# Editing a nanobody against a bacterial DUF192 protein

The surface in question belongs to a bacterial DUF192 domain-containing protein. It takes in an arginine-rich loop running into a short helix, several strands, and neighbouring loops that carry aromatic and methionine side chains. The binder is a 126-residue nanobody.

Target sequence: MQTTTLTTADGTLVCSSCLLAIRPWQRLRGLLGRSGLAAGEGMYFRPAGSIHMFFMRFAIDAIFLDRDLNVIDVERGLQPWKMASRRGAKVVIEVADGAAAGVQTGDRLVLGTIEG

Starting nanobody: QVQLQESGGGLVQAGGSLTLSCAVSGLTFSTLNSGWFRQAPGKEREFVAAINSDGDYTYYTDSVKGRFTISRDNAKNTVFLQMNSLKPEDTAVYYCAAVPLGSRGARSALSYFDYWGQGTQVTVSS

Predicted starting complex, target first:
Amino acid sequence: MQTTTLTTADGTLVCSSCLLAIRPWQRLRGLLGRSGLAAGEGMYFRPAGSIHMFFMRFAIDAIFLDRDLNVIDVERGLQPWKMASRRGAKVVIEVADGAAAGVQTGDRLVLGTIEG
Amino acid sequence: QVQLQESGGGLVQAGGSLTLSCAVSGLTFSTLNSGWFRQAPGKEREFVAAINSDGDYTYYTDSVKGRFTISRDNAKNTVFLQMNSLKPEDTAVYYCAAVPLGSRGARSALSYFDYWGQGTQVTVSS
């Protein structure tokens, strides 16, 4: 699975190793089966407008973005078996619980070089 | 074609116990994640408990933790819900549900699960 970095437009690192879930089966699997996320790990889901935590083992922060990667909102500390959505979201990024602390509504995110 | 058939529902006094069973056919049961939902009169169907295909992950809604236990027997293609210390608030139709790998675009737990049983009535009298 390909990886990238994610930063805010002003250079704040959001995710140093963000997996790209861009094929249908990658999006279906997501983070299932994992026991956690390390700091700097994440998953980028495109297309996506909502997130559910069914069968997840740990909490995450979810960043909701439009198609141009403008932050619509952030759901912080989303727990197993909860769900969230935001109208207009075309991309969802899952990062470790607390790792989206520097991300605010209205920020624009930038993808780094795609590896893999 | 996939079929889920619940059984074990009935009338029980408060404080009592029931075991629900869900027999699954038409798919490889050992690859399915499963769950139980319930719908009380006039209310939306709500999540109760879930178990993964291996049986090593379980999750319960808060109102049933410590009282209900989900389990599975892959040799019998069956999911169970043991319900202890039953309360009148547990009165509902109970539904078994299953999914091999659900959609990340699901809008609710109800839309995440692909296969559903027809339900079994549980009535808890005071």
């Amino acid at each position: 699975m390909q990886t990238t970095t994610l930063t805010t437009a002003d250079g704040t690192l959001v995710c140093s190793s963000c997996l790209l879930a861009i094929r249908p089966w990658q999006r279906l699997r997501g983070l299932l089966g994992r026991s956690g996320l390390a700091a700097g790990e994440g998953m980028y889901f495109r297309p996506a407008g909502s997130i559910h935590m069914f069968f997840m083992r740990f909490a995450i922060d979810a960043i909701f973005l439009d198609r141009d990667l403008n932050v619509i909102d952030v759901e912080r500390g989303l727990q197993p078996w909860k769900m969230a959505s935001r109208r207009g979201a075309k991309v969802v990024i899952e990062v470790a619980d607390g790792a989206a602390a520097g991300v605010q509504t209205g920020d624009r995110l930038v993808l780094g070089t795609i590896e893999g | 074609q996939v079929q889920l058939q619940e059984s074990g529902g009935g009338l029980v006094q408060a404080g009592g116990s029931l075991t629900l069973s869900c027999a699954v056919s038409g798919l490889t049961f050992s690859t399915l994640n499963s769950g139980w939902f319930r719908q009380a009169p006039g209310k939306e169907r709500e999540f109760v408990a879930a178990i993964n295909s291996d049986g090593d992950y379980t999750y319960y809604t808060d109102s049933v933790k410590g009282r209900f236990t989900i389990s599975r027997d892959n040799a019998k293609n069956t999911v169970f819900l043991q319900m202890n210390s039953l309360k009148p608030e547990d009165t509902a139709v109970y539904y078994c549900a299953a999914v091999p790998l659900g959609s990340r675009g699901a809008r609710s737990a109800l839309s995440y699960f692909d296969y559903w049983g027809q339900g079994t009535q549980v009535t808890v009298s005071s």

Residues are numbered sequentially along each chain, not by an antibody scheme, and every edit is to the binder. Structures and outcomes alike are computed rather than measured, with each variant's effect inferred from its predicted interface. A script chooses the edits and applies them to the current lead. At first this is the starting nanobody, which has no reliable predicted position on the target.

## L101M + R107G

Is this binder improved by L101M + R107G? It appears so, with a large predicted gain.

The nanobody now settles into a definite pose. In its CDR3 loop, G107 forms a main-chain hydrogen bond with the backbone of target strand residue S50, while M101 has no consistent contact. Glycine's small size and flexibility may let the loop lie against that strand, although the edits are not tested separately. Both are carried forward in the current lead.

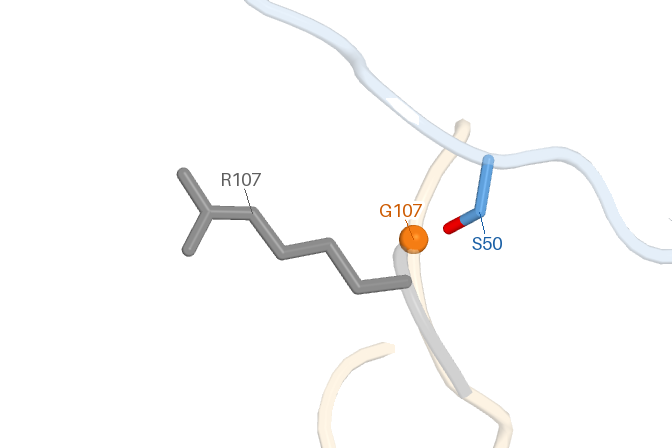
R107G beside target S50, with the old binder overlaid on the new pose; close-ups show old side chains in gray, new ones in orange and target residues in blue. Throughout, dashed lines are the polar contacts of just the one model drawn; only those that persist from model to model count as bonds in the text.

## Y57D + G102A + G107K

Is Y57D + G102A + G107K likely to make the binder stickier? No, likely far less sticky, and the edits are dropped.

In the current lead, Y57 of CDR2 rests against target F55, M56, R57 and W81, hydrogen-bonding to W81 and the M56 backbone. Aspartate cannot supply that broad aromatic surface. The variant also replaces the glycine beside target S50 and adds a methyl group at 102, which skims target L28 to G30 and L32. No dependable pose survives, and any of these edits could contribute.

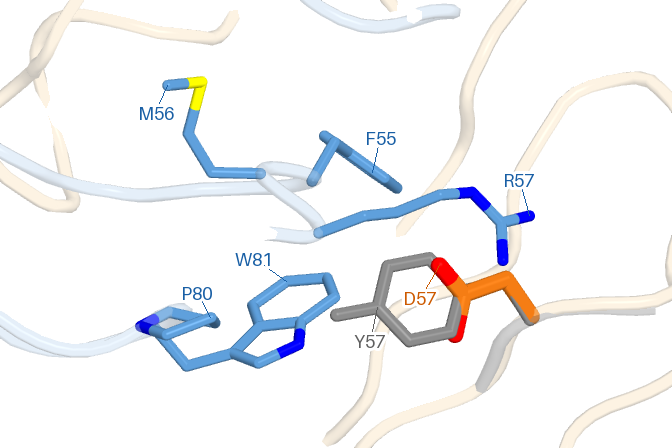
Y57D overlaid on the earlier pose, with target F55, M56, R57, P80 and W81.

## V99I + A109L

Would V99I + A109L leave the binder binding any differently? Yes, it is predicted to bind much more weakly, so the current lead stays.

Both positions are in CDR3: V99 grazes target F55, and A109 sits against target F54. Larger hydrophobic side chains seem reasonable next to phenylalanines, yet the variant cannot be placed with confidence. The contacts do not explain why.

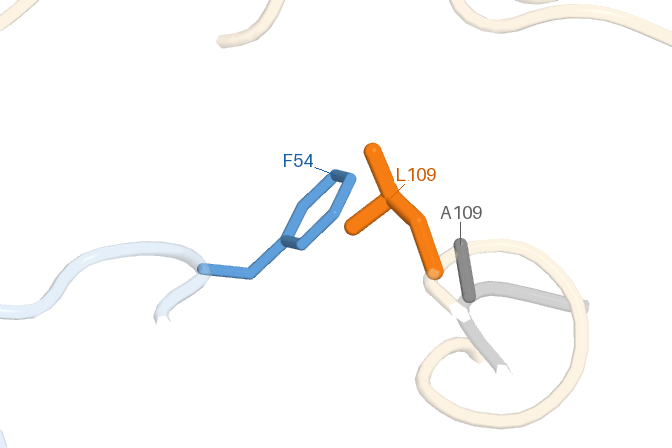
A109L overlaid on the earlier pose, with target F54.

## R104G + G107R

Does R104G + G107R make a better or a worse binder? A far worse one, by prediction, and it is set aside.

R104 in CDR3 lies along target L32, M43, I51 and M56, hydrogen-bonds to the H52 backbone and forms a salt bridge with E94. Arginine suits such a site, with a hydrocarbon stem for the nonpolar walls and a charged tip for the acid. Glycine removes both, while position 107 regains its starting arginine. Either could account for the vanished pose.

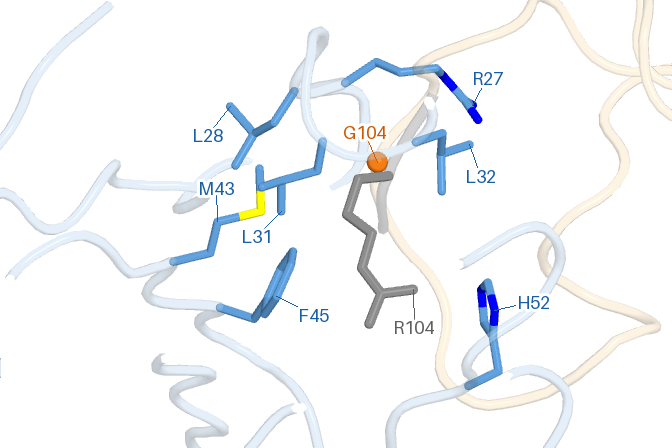
R104G overlaid on the earlier pose, with target L28, L31, L32, M43, F45 and H52.

## G102F + Y112I

Can we expect G102F + Y112I to improve affinity? No, predicted affinity drops sharply, and neither edit is kept.

Y112 in CDR3 leans on target H52, F54 and F55, and its backbone hydrogen-bonds to R27. Isoleucine stays hydrophobic but lacks a flat face to set against those rings. Phenylalanine at 102 may also crowd the target's loop and helix. The variant has no settled pose to help separate these possibilities.

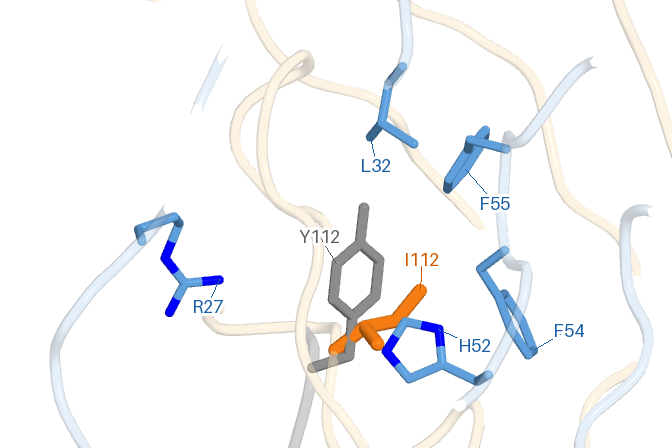
Y112I overlaid on the earlier pose, with target R27, L32, H52, F54 and F55.

## A106N + Y112T

Is the binder improved by A106N + Y112T? It appears not; predicted binding worsens greatly, and the current lead stands.

A106 touches target F45, a nonpolar neighbour that may suit a methyl group better than asparagine's amide. Threonine at 112 again removes the ring beside target H52, F54 and F55. Both replacements of Y112 accompany loss of the pose, which suggests the ring matters, though neither comes alone.

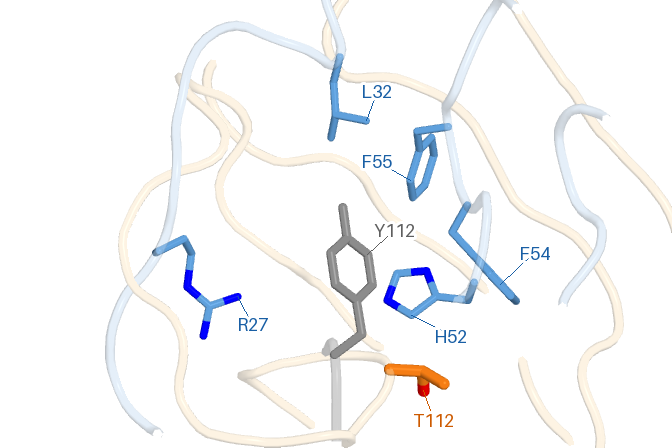
Y112T overlaid on the earlier pose, with target R27, L32, H52, F54 and F55.

## R104H + G105H + G107S

Is R104H + G105H + G107S likely to make the binder stickier? No, likely much less sticky, so it is discarded.

Histidine is shorter than arginine and mostly uncharged, making it a poor substitute in the salt bridge to target E94. G105 and G107 hydrogen-bond through their backbones to target H52 and S50, and added side chains could obstruct that close approach. With this whole stretch altered, no trustworthy pose emerges.

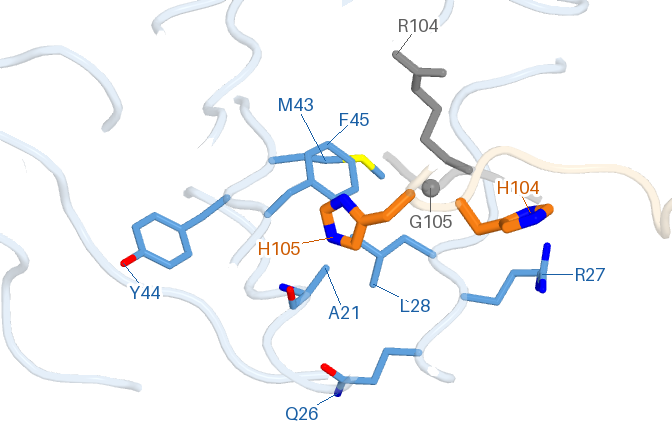
R104H and G105H overlaid on the earlier pose, with target Q26, R27, L28, M43, Y44 and F45.

## S34A + G107Y + D114E

Would S34A + G107Y + D114E change how the binder holds the target? Yes, the predicted hold is far weaker, and the edits go no further.

S34 in CDR1 only brushes target F55. D114 in CDR3 forms a salt bridge with target R27, and glutamate keeps that charge. The most drastic edit puts a tyrosine where glycine meets the backbone of target S50. Crowding there is a plausible but unproven reason for losing the pose.

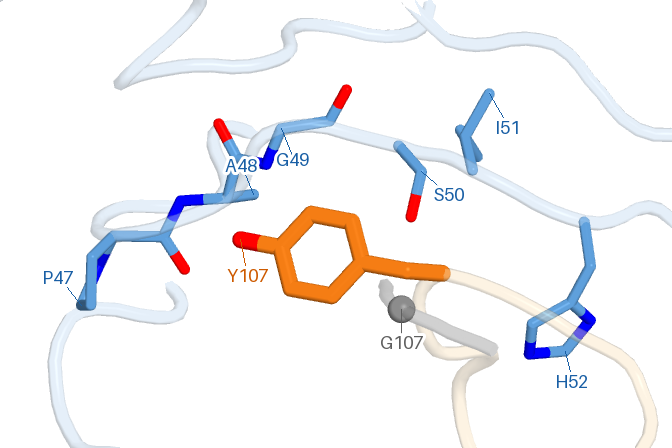
G107Y overlaid on the earlier pose, with target A48, G49, S50, I51 and H52.

## S34N + I51Y

Is the binder better or worse with S34N + I51Y? Far worse in the prediction, leaving the current lead in place.

S34 and the CDR2 residue I51 each make only glancing contact with target F55, so the contacts say little about why the pose disappears. Larger side chains here might disturb the nanobody's own packing.

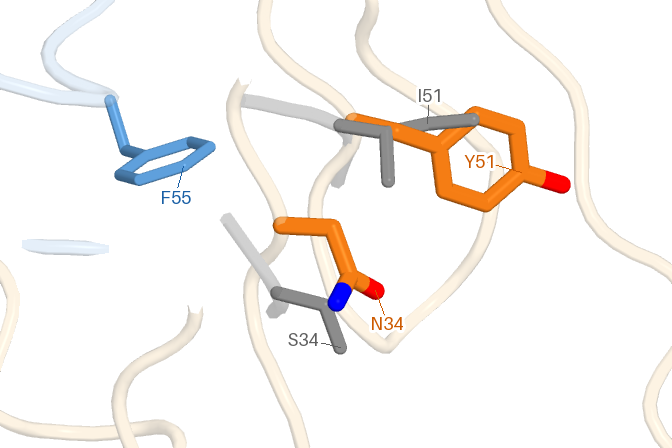
I51Y and S34N, with target F55.

## S34K + Y57I + G107E

Does S34K + Y57I + G107E improve affinity? No, computed affinity falls steeply, and the variant is rejected.

Isoleucine at 57 cannot make tyrosine's side-chain hydrogen bonds to target M56 and W81. Lysine brings a charge near target F55, and glutamate replaces the glycine by target S50. The binder again has no reliable placement, as with every replacement of G107 so far, although each comes with other edits.

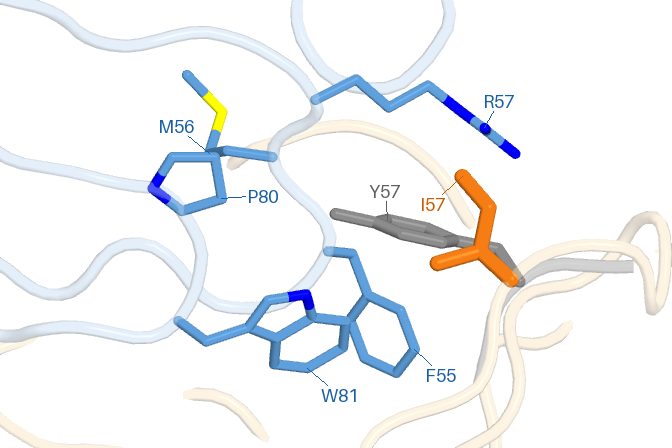
Y57I overlaid on the earlier pose, with target F55, M56, R57, P80 and W81.

## G102D + S103A + A109L

Is this binder improved by G102D + S103A + A109L? It appears so; predicted binding strengthens, and this becomes the current lead.

Where G102 only skimmed the target, D102 makes a backbone-to-backbone hydrogen bond with G30 at the approach to the helix. A103 remains a light contact, now near target R29 and L32 as well as R27 and L28. L109 extends beyond target F54 to H52 and M83, while binder Y112 and F113 lose touch with F54.

A109L fared badly alongside V99I, so its effect seems to depend on its company. No single edit can take the credit here.

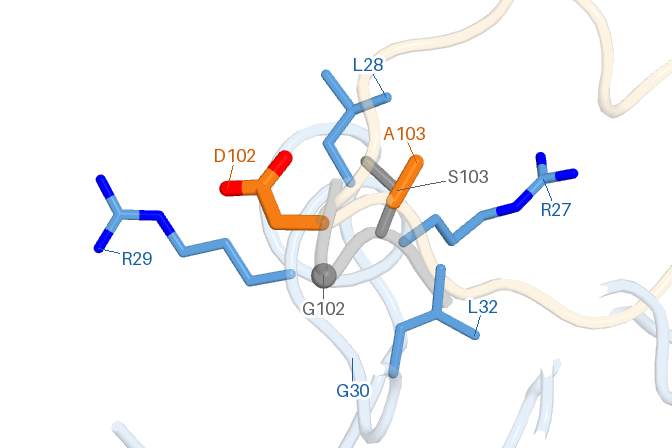
G102D and S103A, with target R27, L28, R29, G30 and L32.

## R104Y + F113W

Is R104Y + F113W likely to make the binder stickier? No, likely less sticky, and it is not adopted.

The pose holds. Y104 nestles among target L31, M43, F45 and M56 and hydrogen-bonds to E94, but arginine's salt bridge and its bond to the H52 backbone are gone. W113 reaches target F54 as well as F55, while binder A106 gains target I51 and Y112 regains F54. The extra packing may not repay the lost charge pairing, though W113 could carry a cost of its own.

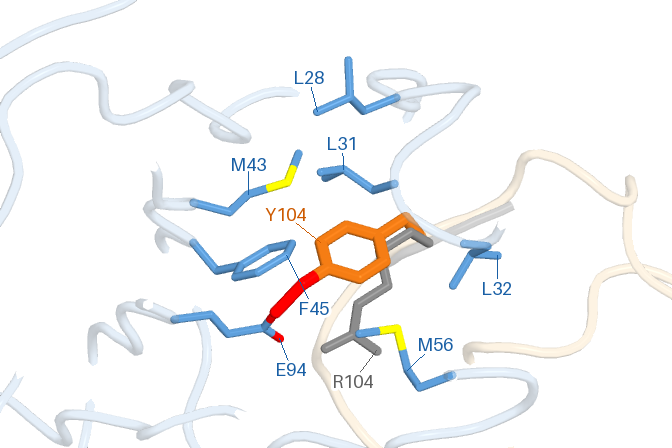
R104Y, with target L28, L31, L32, M43, F45, M56 and E94.

## N33K + S34G + S111F

Would N33K + S34G + S111F leave binding any different? Yes, it is modelled as much weaker, so the current lead is retained.

N33 in CDR1 lies against target F55, with S34 at the edge of the same ring. Lysine and glycine change the charge and flexibility of that stretch, while phenylalanine adds bulk where S111 of CDR3 just reaches target R27. These modest contacts do not reveal why the pose is lost.

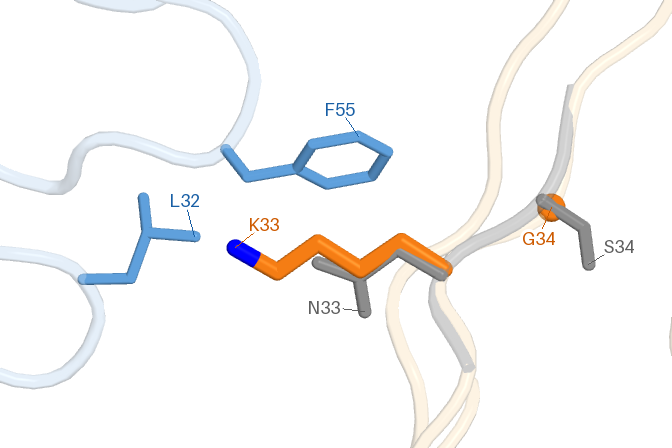
N33K and S34G overlaid on the earlier pose, with target L32 and F55.

## V99I + R104D + S111D

Does V99I + R104D + S111D give a better or a worse binder? The prediction is a much worse one, and the edits are dropped.

No convincing pose remains. V99 and S111 had only faint contacts with target F55 and R27, whereas R104 was paired with target E94. Aspartate puts a negative charge into a site that already holds an acid, making R104D the likeliest cause.

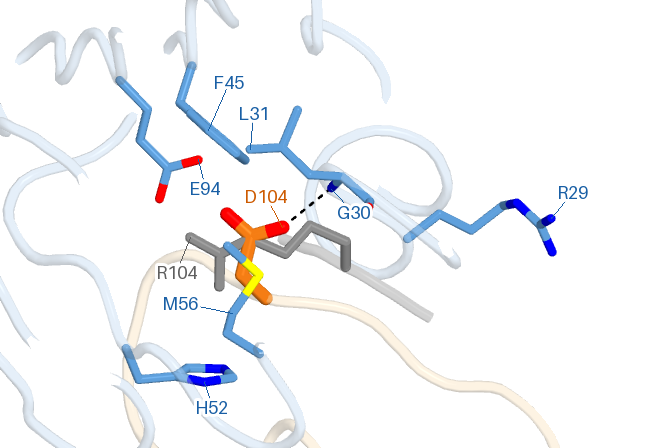
R104D, with target L31, F45, H52, M56 and E94.

## V99I + A103S + D114A

Can V99I + A103S + D114A be expected to improve affinity? Yes, predicted affinity improves, and all three edits enter the current lead.

Beforehand, V99 and A103 touch the target only lightly, and D114 no longer has a steady partner. Now I99, the restored S103 and A114 all meet target W25. Binder P100 joins them and also touches target R27, while D102 gains a backbone hydrogen bond with target L28.

Trading an idle charge for alanine and enlarging valine plausibly makes a better seat for the tryptophan ring. V99I also appears in two much poorer variants, so the gain is best assigned to the combination.

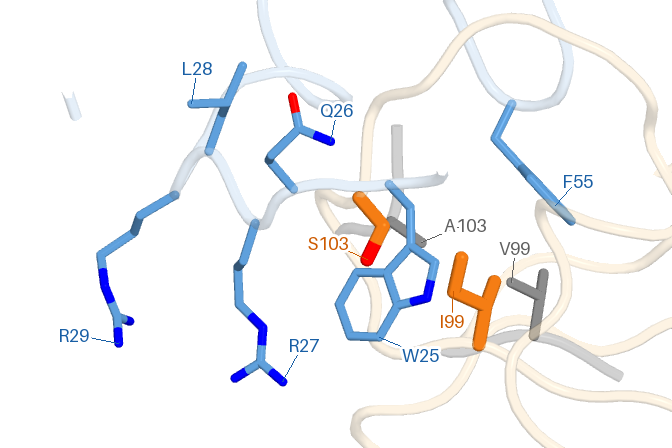
A103S and V99I, with target W25, Q26, R27, L28, R29 and F55.

## N33Y + D102G + S103G

Is the binder improved by N33Y + D102G + S103G? It appears not; predicted binding is far worse, and the current lead is unchanged.

In the current lead, D102 lies against target R29 and G30, and its side chain hydrogen-bonds to the G30 and L32 backbone. Glycine cannot make those side-chain bonds, and consecutive glycines probably loosen the loop. The pose shifts: binder positions 99, 100 and 103 leave target W25, and framework F47 moves from target F54 to W81. Y33 adds a contact with target L32, but the new contacts apparently do not compensate.

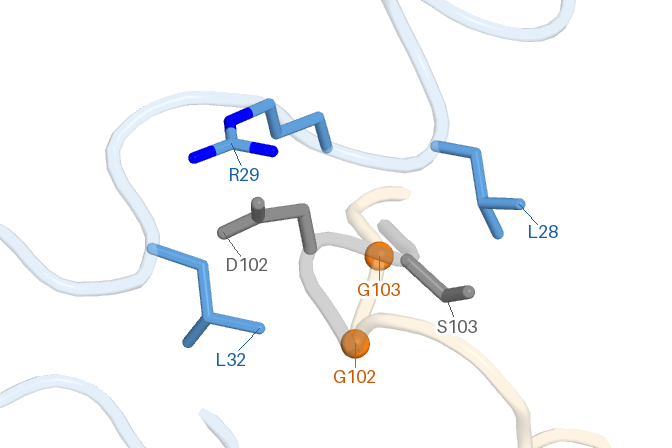
D102G and S103G, with the old binder overlaid on the new pose beside target L28, R29 and L32.

## D102R + A114W

Is D102R + A114W likely to make the binder stickier? No, likely far less sticky, and it is not kept.

R102 only grazes target R27 to G30 and L32, without aspartate's hydrogen bonds. A positive charge seems ill suited to this arginine-rich stretch and the start of a helix. W114 lies against target L28 instead of W25, and binder I99 and P100 also lose W25, perhaps displaced by the added bulk. New contacts from binder R104 to target R27 and I51 do not offset the losses.

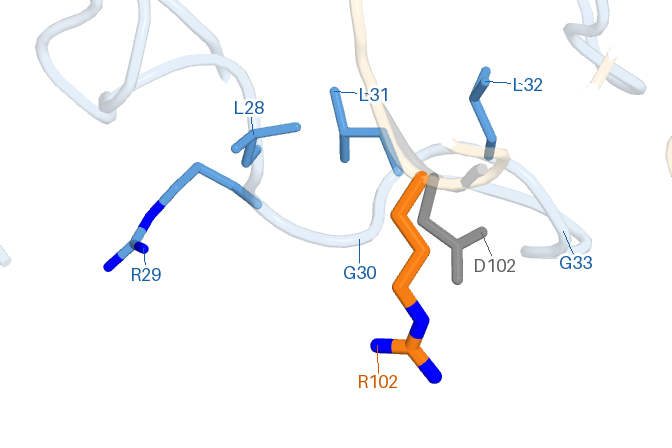
D102R, with target L28, R29, G30, L31, L32 and G33.

## What this target wants from a binder

The best design overall comes from V99I + A103S + D114A. It differs from the start by V99I + L101M + G102D + R107G + A109L + D114A, and has a confident modelled interface and far better predicted binding.

Final nanobody: QVQLQESGGGLVQAGGSLTLSCAVSGLTFSTLNSGWFRQAPGKEREFVAAINSDGDYTYYTDSVKGRFTISRDNAKNTVFLQMNSLKPEDTAVYYCAAIPMDSRGAGSLLSYFAYWGQGTQVTVSS

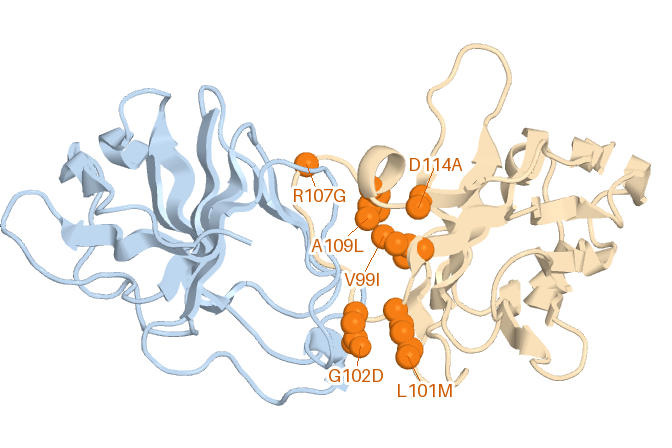
The final complex, with the target in pale blue, the binder in pale orange and side chains that differ from the start as orange spheres.

Most lessons rest on combined edits, so they are tendencies. The predictions favor a CDR3 with arginine at 104 reaching target E94, aspartate at 102 bonding to the backbone at the start of the target helix, and small residues at G105, A106 and G107 lying close to target F45 and S50 to H52.

They also favor covering the target's aromatic side chains. Binder Y57 meets target F55 and W81, while L109, Y112 and F113 share H52, F54 and F55. The compact group of I99, P100, S103 and A114 cradles target W25.

The predictions argue against giving up the positive charge at 104, adding a side chain at 107, or removing the rings at 57 and 112. Bulk or positive charge at 102, a large residue at 114 and changes to CDR1 positions 33 and 34 are also best avoided, as they appear only in much poorer variants.